# Reviewing a minibinder for a Rhodobacterales anion transporter

The starting design is a helical minibinder of 94 residues, and it settles into no reliable pose on its target, a sodium-independent anion transporter from Rhodobacterales (possibly just one domain of it). All structures and binding effects here are computed, not measured.

Target sequence: MQTDPIVLNLRIDQSLYFANAQFLEDYIYDRIVDDTRLKNVVLMCSAVNEIDLSALEALELINIRLKELGITLSLSEVKGPVMDQLDRSHLVEHLTGSIYLSQYDAFRALSQPSVSGVAAQD

Starting design: PSPRARERFKRRSRAAADRILARGGLSLEEQAEILAPLVEAIAADPELGFTKEEAVRNVVRQQGEFRAERLGLGNISFPEALSLYQALKERVNQ

Here is the predicted structure of the unmutated complex.
């Protein structure tokens, strides 16, 4: 998988609930403090089958805190049922980044042109 | 926290990550058993100043980073980080 130093990619390995959303929030914040180059956070959601209301509220808070630091929050590889839950929340309306179909799309959109080599174009 | 204490923590975390990956096939509970003594040690370290919850969180973060590095994942967290966090938190709070 291609990566870029200004993008933090977090694989979410299970459905999101209040308890693990708190860990996710703290993990993101500690990582941002340790690496001031970061401008973007992508949550890779391919293993996420469900997000409860408490976790949605936590994601909204994460989005706000990152915005205050000039950092975007994006999602990638969101499954249809989870996308329906997101559409019913305030998160989609206020999201500072985008929801990408694939992690490759997120990489292309968010990476630094001068750091990331462009693979052979179609 | 002091640079020396941070490096001591990082060295111990890396050793634990290498051991877990070398064993392979460990359940999350088995991984938590290996990591719990590290959590207790860094929570007790006055130079780091971590609460136990902060220690759990930082151990899991370090595991994710070192395992991702070992597996060549770049700037991507190691899979299972959330599940490991829950298992470790449960272990050290029991």
């Amino acid at each position: 998988m291609q990566t870029d130093p200004i993008v933090l990619n977090l694989r979410i390995d299970q459905s999101l609930y209040f308890a693990n959303a708190q860990f996710l929030e703290d993990y993101i914040y500690d990582r941002i403090v340790d690496d001031t180059r970061l401008k973007n956070v992508v949550l890779m959601c391919s293993a996420v089958n469900e997000i409860d209301l408490s976790a949605l509220e936590a994601l909204e808070l994460i989005n706000i805190r990152l915005k205050e630091l000039g950092i975007t929050l994006s999602l990638s590889e969101v499954k249809g049922p989870v996308m329906d839950q997101l559409d019913r929340s305030h998160l989609v309306e206020h999201l500072t980044g985008s929801i990408y179909l694939s992690q490759y799309d997120a990489f292309r959109a968010l990476s630094q042109p001068s750091v990331s080599g462009v693979a052979a174009q179609d | 926290p002091s640079p020396r204490a941070r490096e001591r923590f990082k060295r111990r975390s890396r050793a634990a990550a290498d051991r877990i990956l070398a064993r392979g096939g460990l359940s999350l509970e088995e991984q938590a058993e290996i990591l719990a003594p590290l959590v207790e040690a860094i929570a007790a370290d006055p130079e780091l100043g971590f609460t136990k919850e902060e220690a759990v969180r930082n151990v899991v973060r370090q595991q994710g980073e070192f395992r991702a590095e070992r597996l060549g994942l770049g700037n991507i967290s190691f899979p299972e980080a959330l599940s490991l966090y829950q298992a470790l938190k449960e272990r050290v709070n029991q």

Mutations are always in the binder. Each design is made from, and compared with, the best one so far, called the template.

## The third and fourth helices

Glu65 to Tyr with Leu82 to His is predicted to weaken binding. The mutations lie in the third and fourth helices, respectively. Neither this design nor the template docks convincingly, so contacts cannot explain the difference.

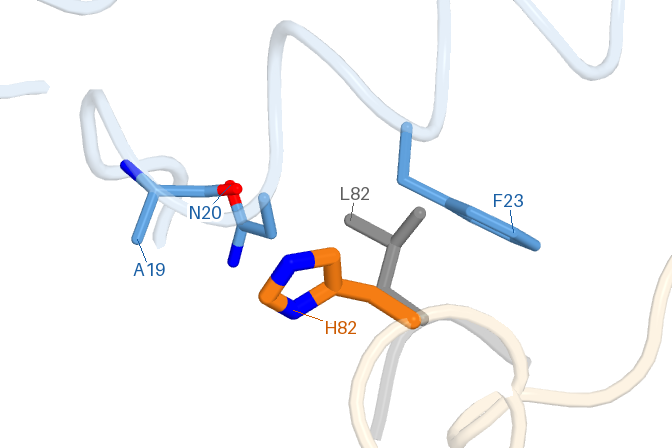
Leu82 to His near target Ala19, Asn20 and Phe23, with the old binder overlaid on the new pose, the old side chain gray, the new one orange and target residues blue. Each close-up shows one of several predicted models, with close polar atoms joined by dashes; a bond that most other predictions lack is treated as absent in the text.

Following Leu73 to Phe, in the loop between those helices, and Gln86 to Lys, in the fourth, predicted binding is reduced. The binder's position remains uncertain, leaving no interface to interpret.

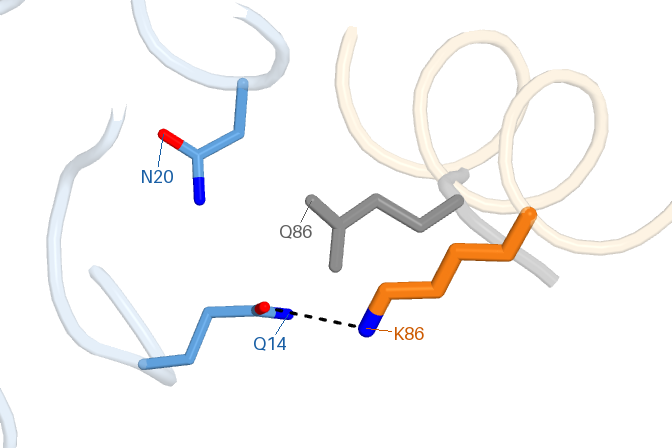
Gln86 to Lys, with target Gln14 and Asn20.

Combining Arg6 to Met, Asn58 to Glu and Tyr85 to Phe seems to hurt modelled binding. These mutations span the first, third and fourth helices and again yield no dependable pose. The starting design stays the template.

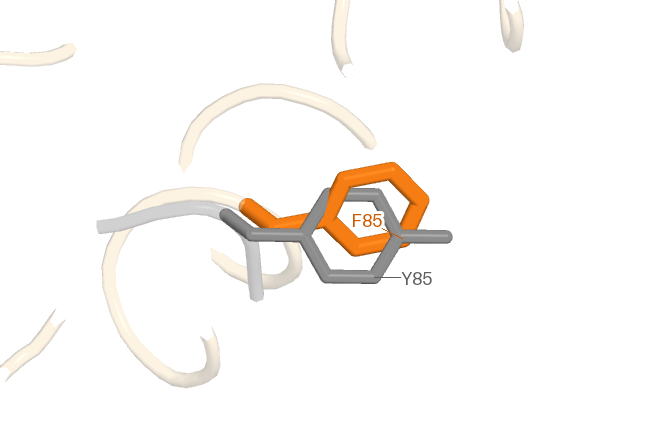
Tyr85 to Phe, with the old binder overlaid on the new pose and no target residue near enough to draw.

After Asn58 to Gln and Pro79 to Ser, the binder is predicted to hold the target far more tightly, and a defined pose appears. Gln58 only grazes target Asp30. Ser79, near the start of the fourth helix, hydrogen-bonds to target Asp13 and Gln14, with backbone atoms taking part in the bonds to Asp13. Serine offers a hydroxyl and a backbone NH that proline lacks, a plausible explanation, though neither mutation is tested alone. Both are carried forward.

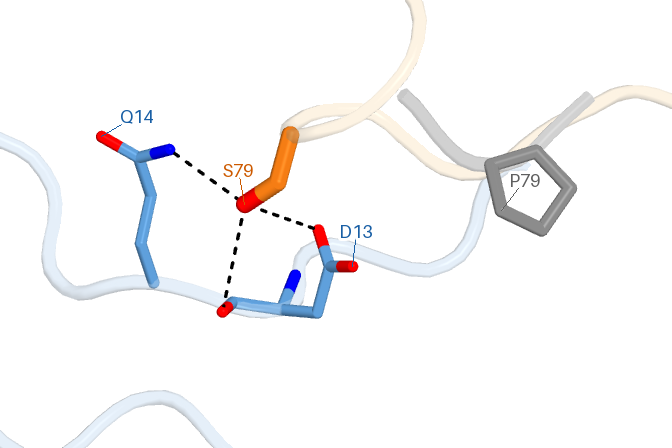
Pro79 to Ser beside target Asp13 and Gln14, with the old binder overlaid on the new pose.

With Arg57 to His and Tyr85 to Phe, the modelled grip tightens. Arg57 forms salt bridges with target Asp26 and Asp30; His57 gives these up, still rests against Asp26 and also reaches target Phe23. Position 85 lies against Phe23 with or without its hydroxyl. Added ring packing may outweigh the lost charge pairs, but the credit cannot be divided. This design becomes the template.

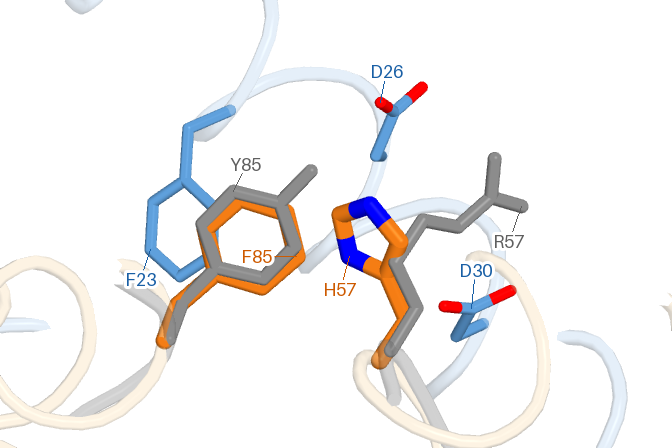
Arg57 to His and Tyr85 to Phe, with target Phe23, Asp26 and Asp30.

## The start of the fourth helix

Phe78 to Ser with Ser79 to Ala is predicted to weaken binding sharply, and the defined pose disappears. In the template, Phe78 nestles among target Ile12, Gln14, Leu16, Asn20, Phe23 and Leu24, while its backbone bonds to target Arg11 and Asp13. Serine probably leaves this largely nonpolar pocket unfilled, and Ala79 has no hydroxyl for hydrogen bonding. Either loss could matter.

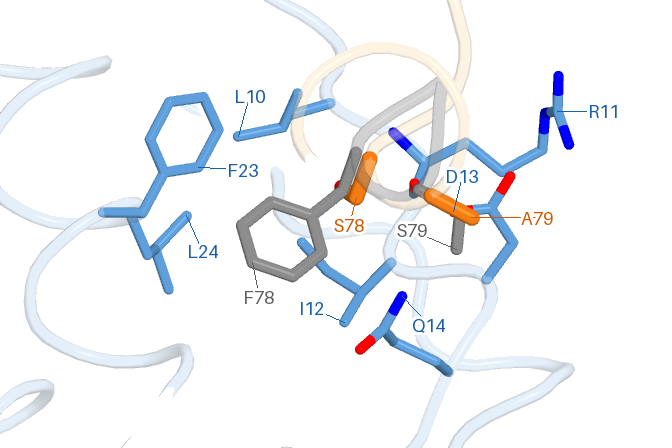
Phe78 to Ser and Ser79 to Ala, overlaid on the template's pose, with target Arg11, Ile12, Asp13, Gln14, Phe23 and Leu24.

Following Gly72 to Tyr and Phe78 to His, predicted binding is greatly reduced, again without a reliable pose. Gly72, in the loop, only brushes target Met1. Histidine keeps a ring at position 78 but may be too polar for the pocket; tyrosine could also disturb a loop that benefits from glycine's flexibility.

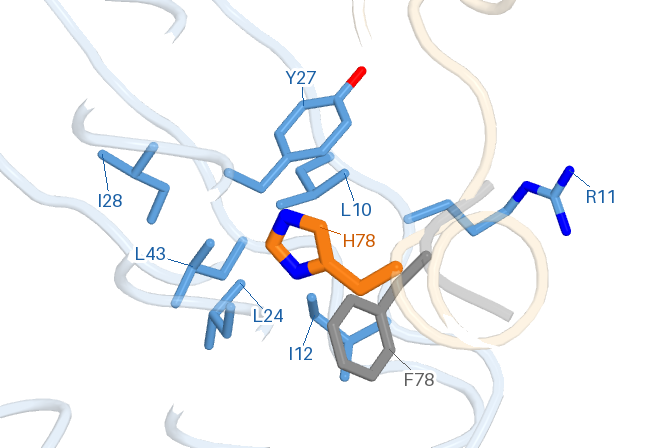
Phe78 to His, overlaid on the template's pose, with target Leu10, Arg11, Ile12, Leu24 and Tyr27.

## Around target Tyr27

The combination of Phe9 to Leu, Gln63 to Ala and Gly64 to Ile seems to help modelled binding. Positions 9 and 63 make no lasting target contact before or after, and Ile64 just reaches target Tyr27. Binder Glu65 gains a hydrogen bond to Tyr27 and no longer packs on target Arg31 or sits near the like charge of target Asp34, while binder Lys10 loses its salt bridge to Asp34. The benefit may be indirect, through resettling of the third helix. All three mutations enter the template.

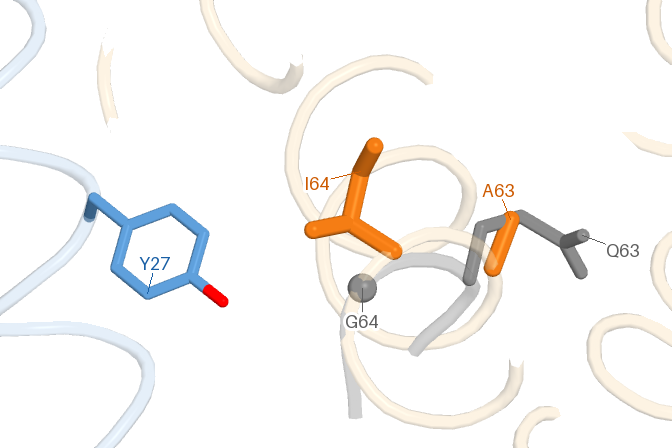
Gly64 to Ile and Gln63 to Ala, with target Tyr27.

After Ile64 to Thr and Ala81 to Phe, the binder is expected to hold on far more loosely. Thr64 loses the light touch on target Tyr27. Ala81 fits against target Phe23 and Tyr27, whereas Phe81 meets only Tyr27. Binder His57 also leaves Phe23, and binder Arg61 stops packing on target Arg31 and Asp34. The larger ring may wedge the surfaces apart, a cost that new hydrogen bonds from binder His57 and Gln58 to target Asp30 apparently cannot repay.

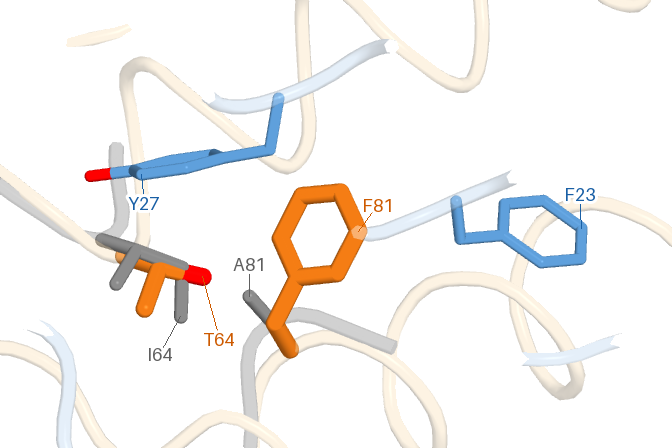
Ala81 to Phe and Ile64 to Thr, with target Phe23 and Tyr27.

## The loop along the target's strand

With Gly72 to Leu and Ser77 to Trp, the modelled grip loosens. Leu72, like glycine, hardly meets target Met1. Trp77 trades serine's hydrogen bond to target Asp13 for packing against it and target Arg11. Binder Asn75 loses its packing and hydrogen bond with Arg11, and the Phe78 backbone loses its bond to Asp13, suggesting that bulk disrupts this polar network.

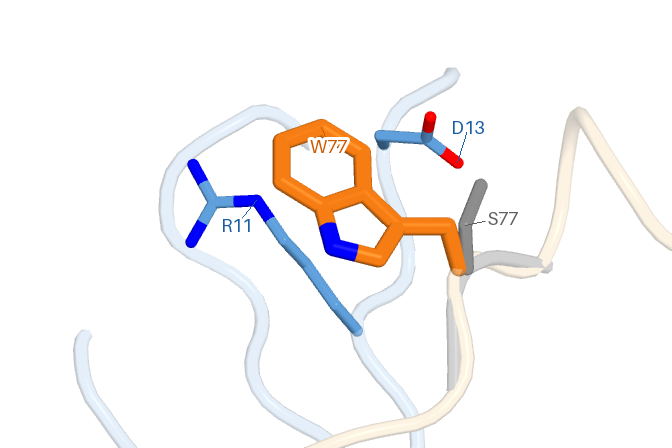
Ser77 to Trp, with target Arg11 and Asp13.

Together, Asn75 to Arg, Phe78 to Trp and Leu82 to Ser are predicted to weaken binding severely, leaving no trustworthy pose. Asn75 lies against target Asn9, Arg11 and Met44 and hydrogen-bonds to Arg11, which an arginine might repel. Tryptophan may overfill the pocket at 78, and serine is a poor substitute for Leu82 against target Phe23. These explanations cannot be separated.

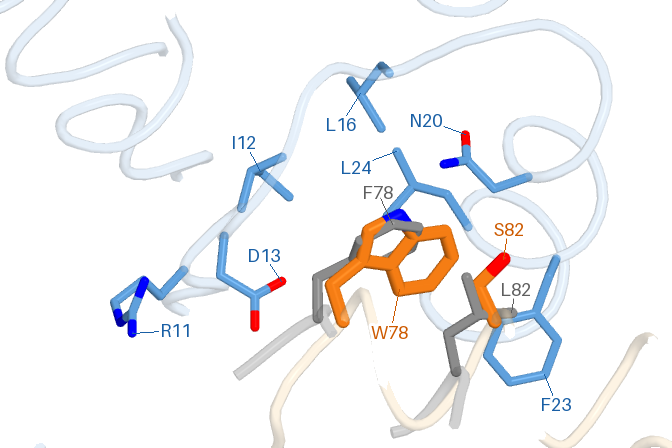
Phe78 to Trp and Leu82 to Ser, with target Arg11, Ile12, Leu16, Asn20, Phe23 and Leu24.

## The target's helical face and neighboring strand

Following His57 to Tyr and Arg61 to Tyr, predicted binding is much reduced. Tyr57 keeps histidine's contacts, adds target Tyr27 and Asp30, and hydrogen-bonds to target Asp26. Arg61 spans target Tyr27, Asp30, Arg31 and Asp34; Tyr61 loses Asp30 and replaces the Asp34 salt bridge with a hydrogen bond. Binder Glu65 also loses its bond to Tyr27, though it now packs on Arg31. This acidic face may value a positive charge at 61 over extra aromatic surface, despite the nearby Arg31.

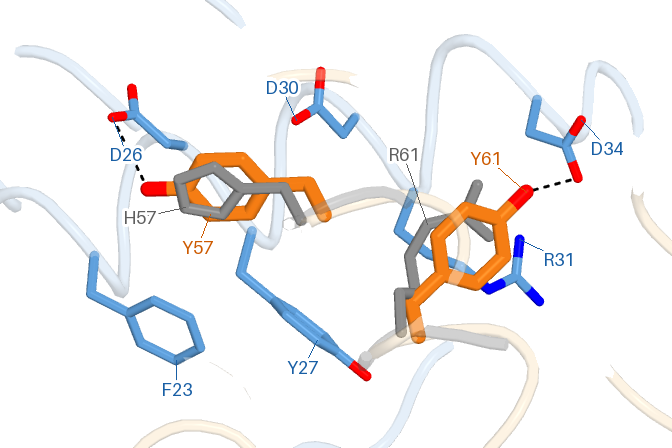
His57 to Tyr and Arg61 to Tyr, with target Phe23, Asp26, Tyr27, Asp30, Arg31 and Asp34.

Pairing Ile76 to Leu with Phe78 to Met seems to hurt modelled binding badly. Leu76 preserves isoleucine's backbone bonds to target Asn9 and Arg11 and its packing on target Leu10 and Tyr27. Met78 keeps target Ile12 and Leu24 but shifts toward Leu10 and Tyr27, abandoning Gln14, Leu16, Asn20, Phe23 and the bond to Asp13. Binder Ser79 loses bonds to target Gln14 and the Asp13 backbone. Position 78 is the likelier cause, suggesting that shape matters as well as hydrophobicity.

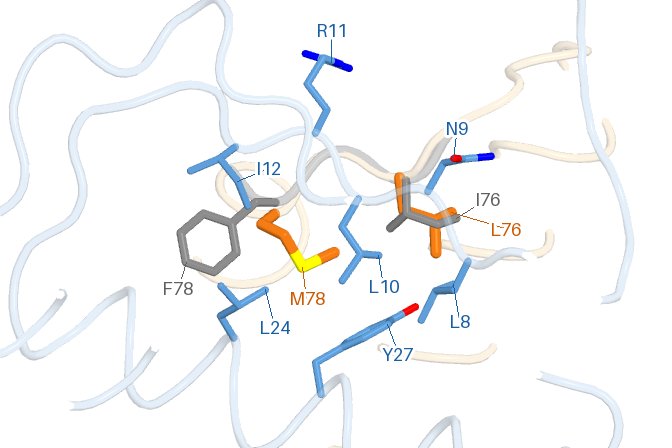
Phe78 to Met and Ile76 to Leu, with target Asn9, Leu10, Arg11, Ile12, Leu24 and Tyr27.

After Ile76 to Lys and Ser77 to Thr, the predicted hold is far looser, and the binder no longer docks reliably. Lysine would bring a charge to where Ile76 meets target Leu10 and Tyr27, perhaps unseating the backbone pairing too. Threonine retains a hydroxyl that could reach target Asp13, but its own effect is unknown.

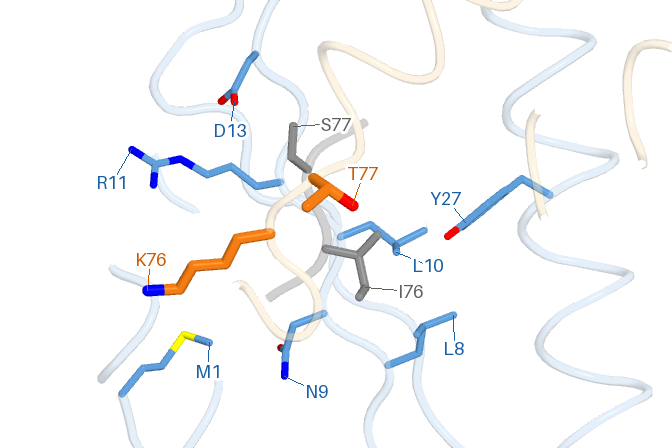
Ile76 to Lys and Ser77 to Thr, with target Asn9, Leu10, Arg11, Asp13 and Tyr27.

With Gln58 to Arg and Arg61 to Tyr, the modelled grip loosens. Where Gln58 only skims target Asp30, Arg58 forms salt bridges with both Asp30 and Asp34. Tyr61 again has only a hydrogen bond in place of its Asp34 salt bridge, and binder Arg6 loses its own bridge to that residue. Moving the positive charge along the helix apparently does not make up the difference.

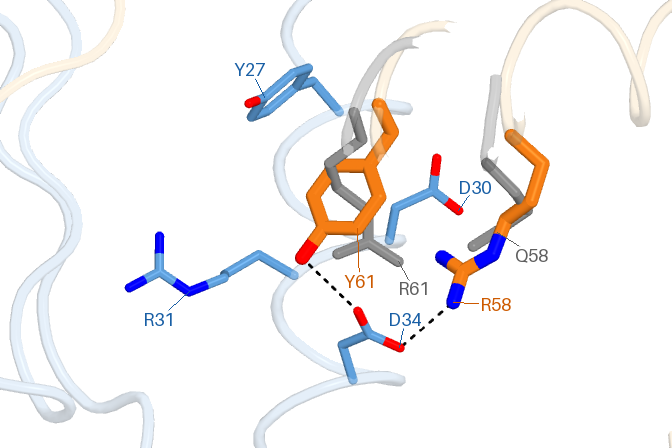
Gln58 to Arg and Arg61 to Tyr, with target Tyr27, Asp30, Arg31 and Asp34.

The set of Arg61 to Phe, Leu71 to Asp and Ser79 to Glu is predicted to weaken binding greatly, and no clear pose survives. Phe61 cannot form a salt bridge with target Asp34, and Glu79 would put a negative charge beside target Asp13. Leu71 has no persistent target contact, so aspartate there might act through the binder's fold. Any of these could contribute.

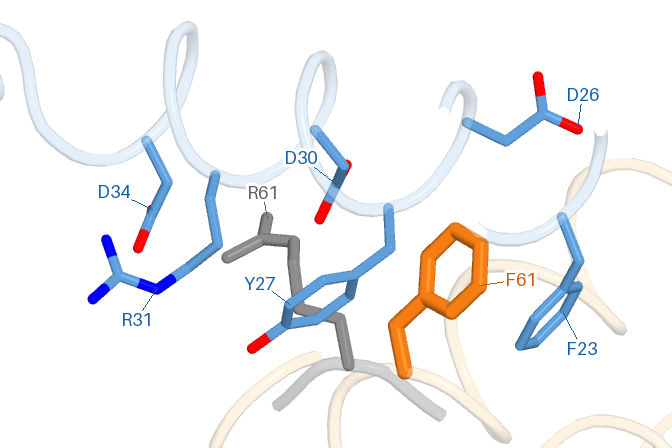
Arg61 to Phe, with target Phe23, Asp26, Tyr27, Asp30, Arg31 and Asp34.

## The complete interface

The best design overall carries Phe9 to Leu, Arg57 to His, Asn58 to Gln, Gln63 to Ala, Gly64 to Ile, Pro79 to Ser and Tyr85 to Phe. It is predicted to bind far better than the start, with a confidently modelled interface.

Final design: PSPRARERLKRRSRAAADRILARGGLSLEEQAEILAPLVEAIAADPELGFTKEEAVHQVVRQAIEFRAERLGLGNISFSEALSLFQALKERVNQ

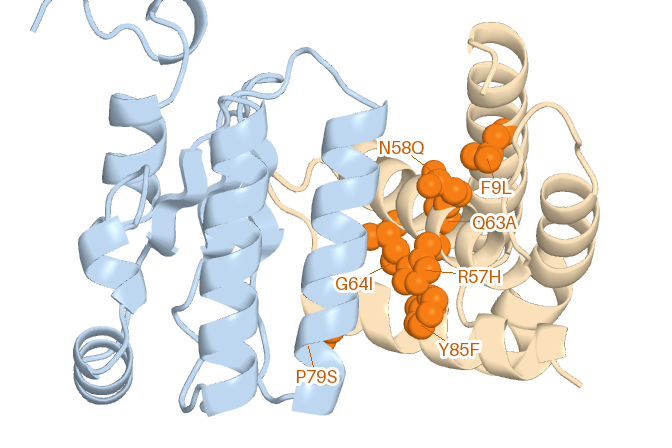
The whole final complex, with the target pale blue, the binder pale orange and side chains that differ from the start as orange spheres.

Since every design changes several residues, preferences at single positions are inferences. The predictions favor a loop whose backbone pairs with target Asn9 and Arg11, with a nonpolar side chain such as Ile76 against target Leu10 and Tyr27. They favor phenylalanine at binder position 78, in the pocket around target Ile12, Leu16, Phe23 and Leu24. Small polar residues flank it: Asn75 bonds to target Arg11, Ser77 to Asp13, and Ser79 to Asp13 and Gln14.

On the target's helix, the predictions favor covering Phe23 with binder His57, Leu82, Phe85 and a small Ala81. Binder Arg6 and Arg61 supply positive charge for target Asp34, Gln62 hydrogen-bonds to it, and Glu65 engages target Tyr27 and Arg31.

They argue against replacing Phe78 with serine, histidine, tryptophan or methionine, adding bulk at 77 or 81, placing charge at 75, 76 or 79, and exchanging Arg61 for an aromatic residue.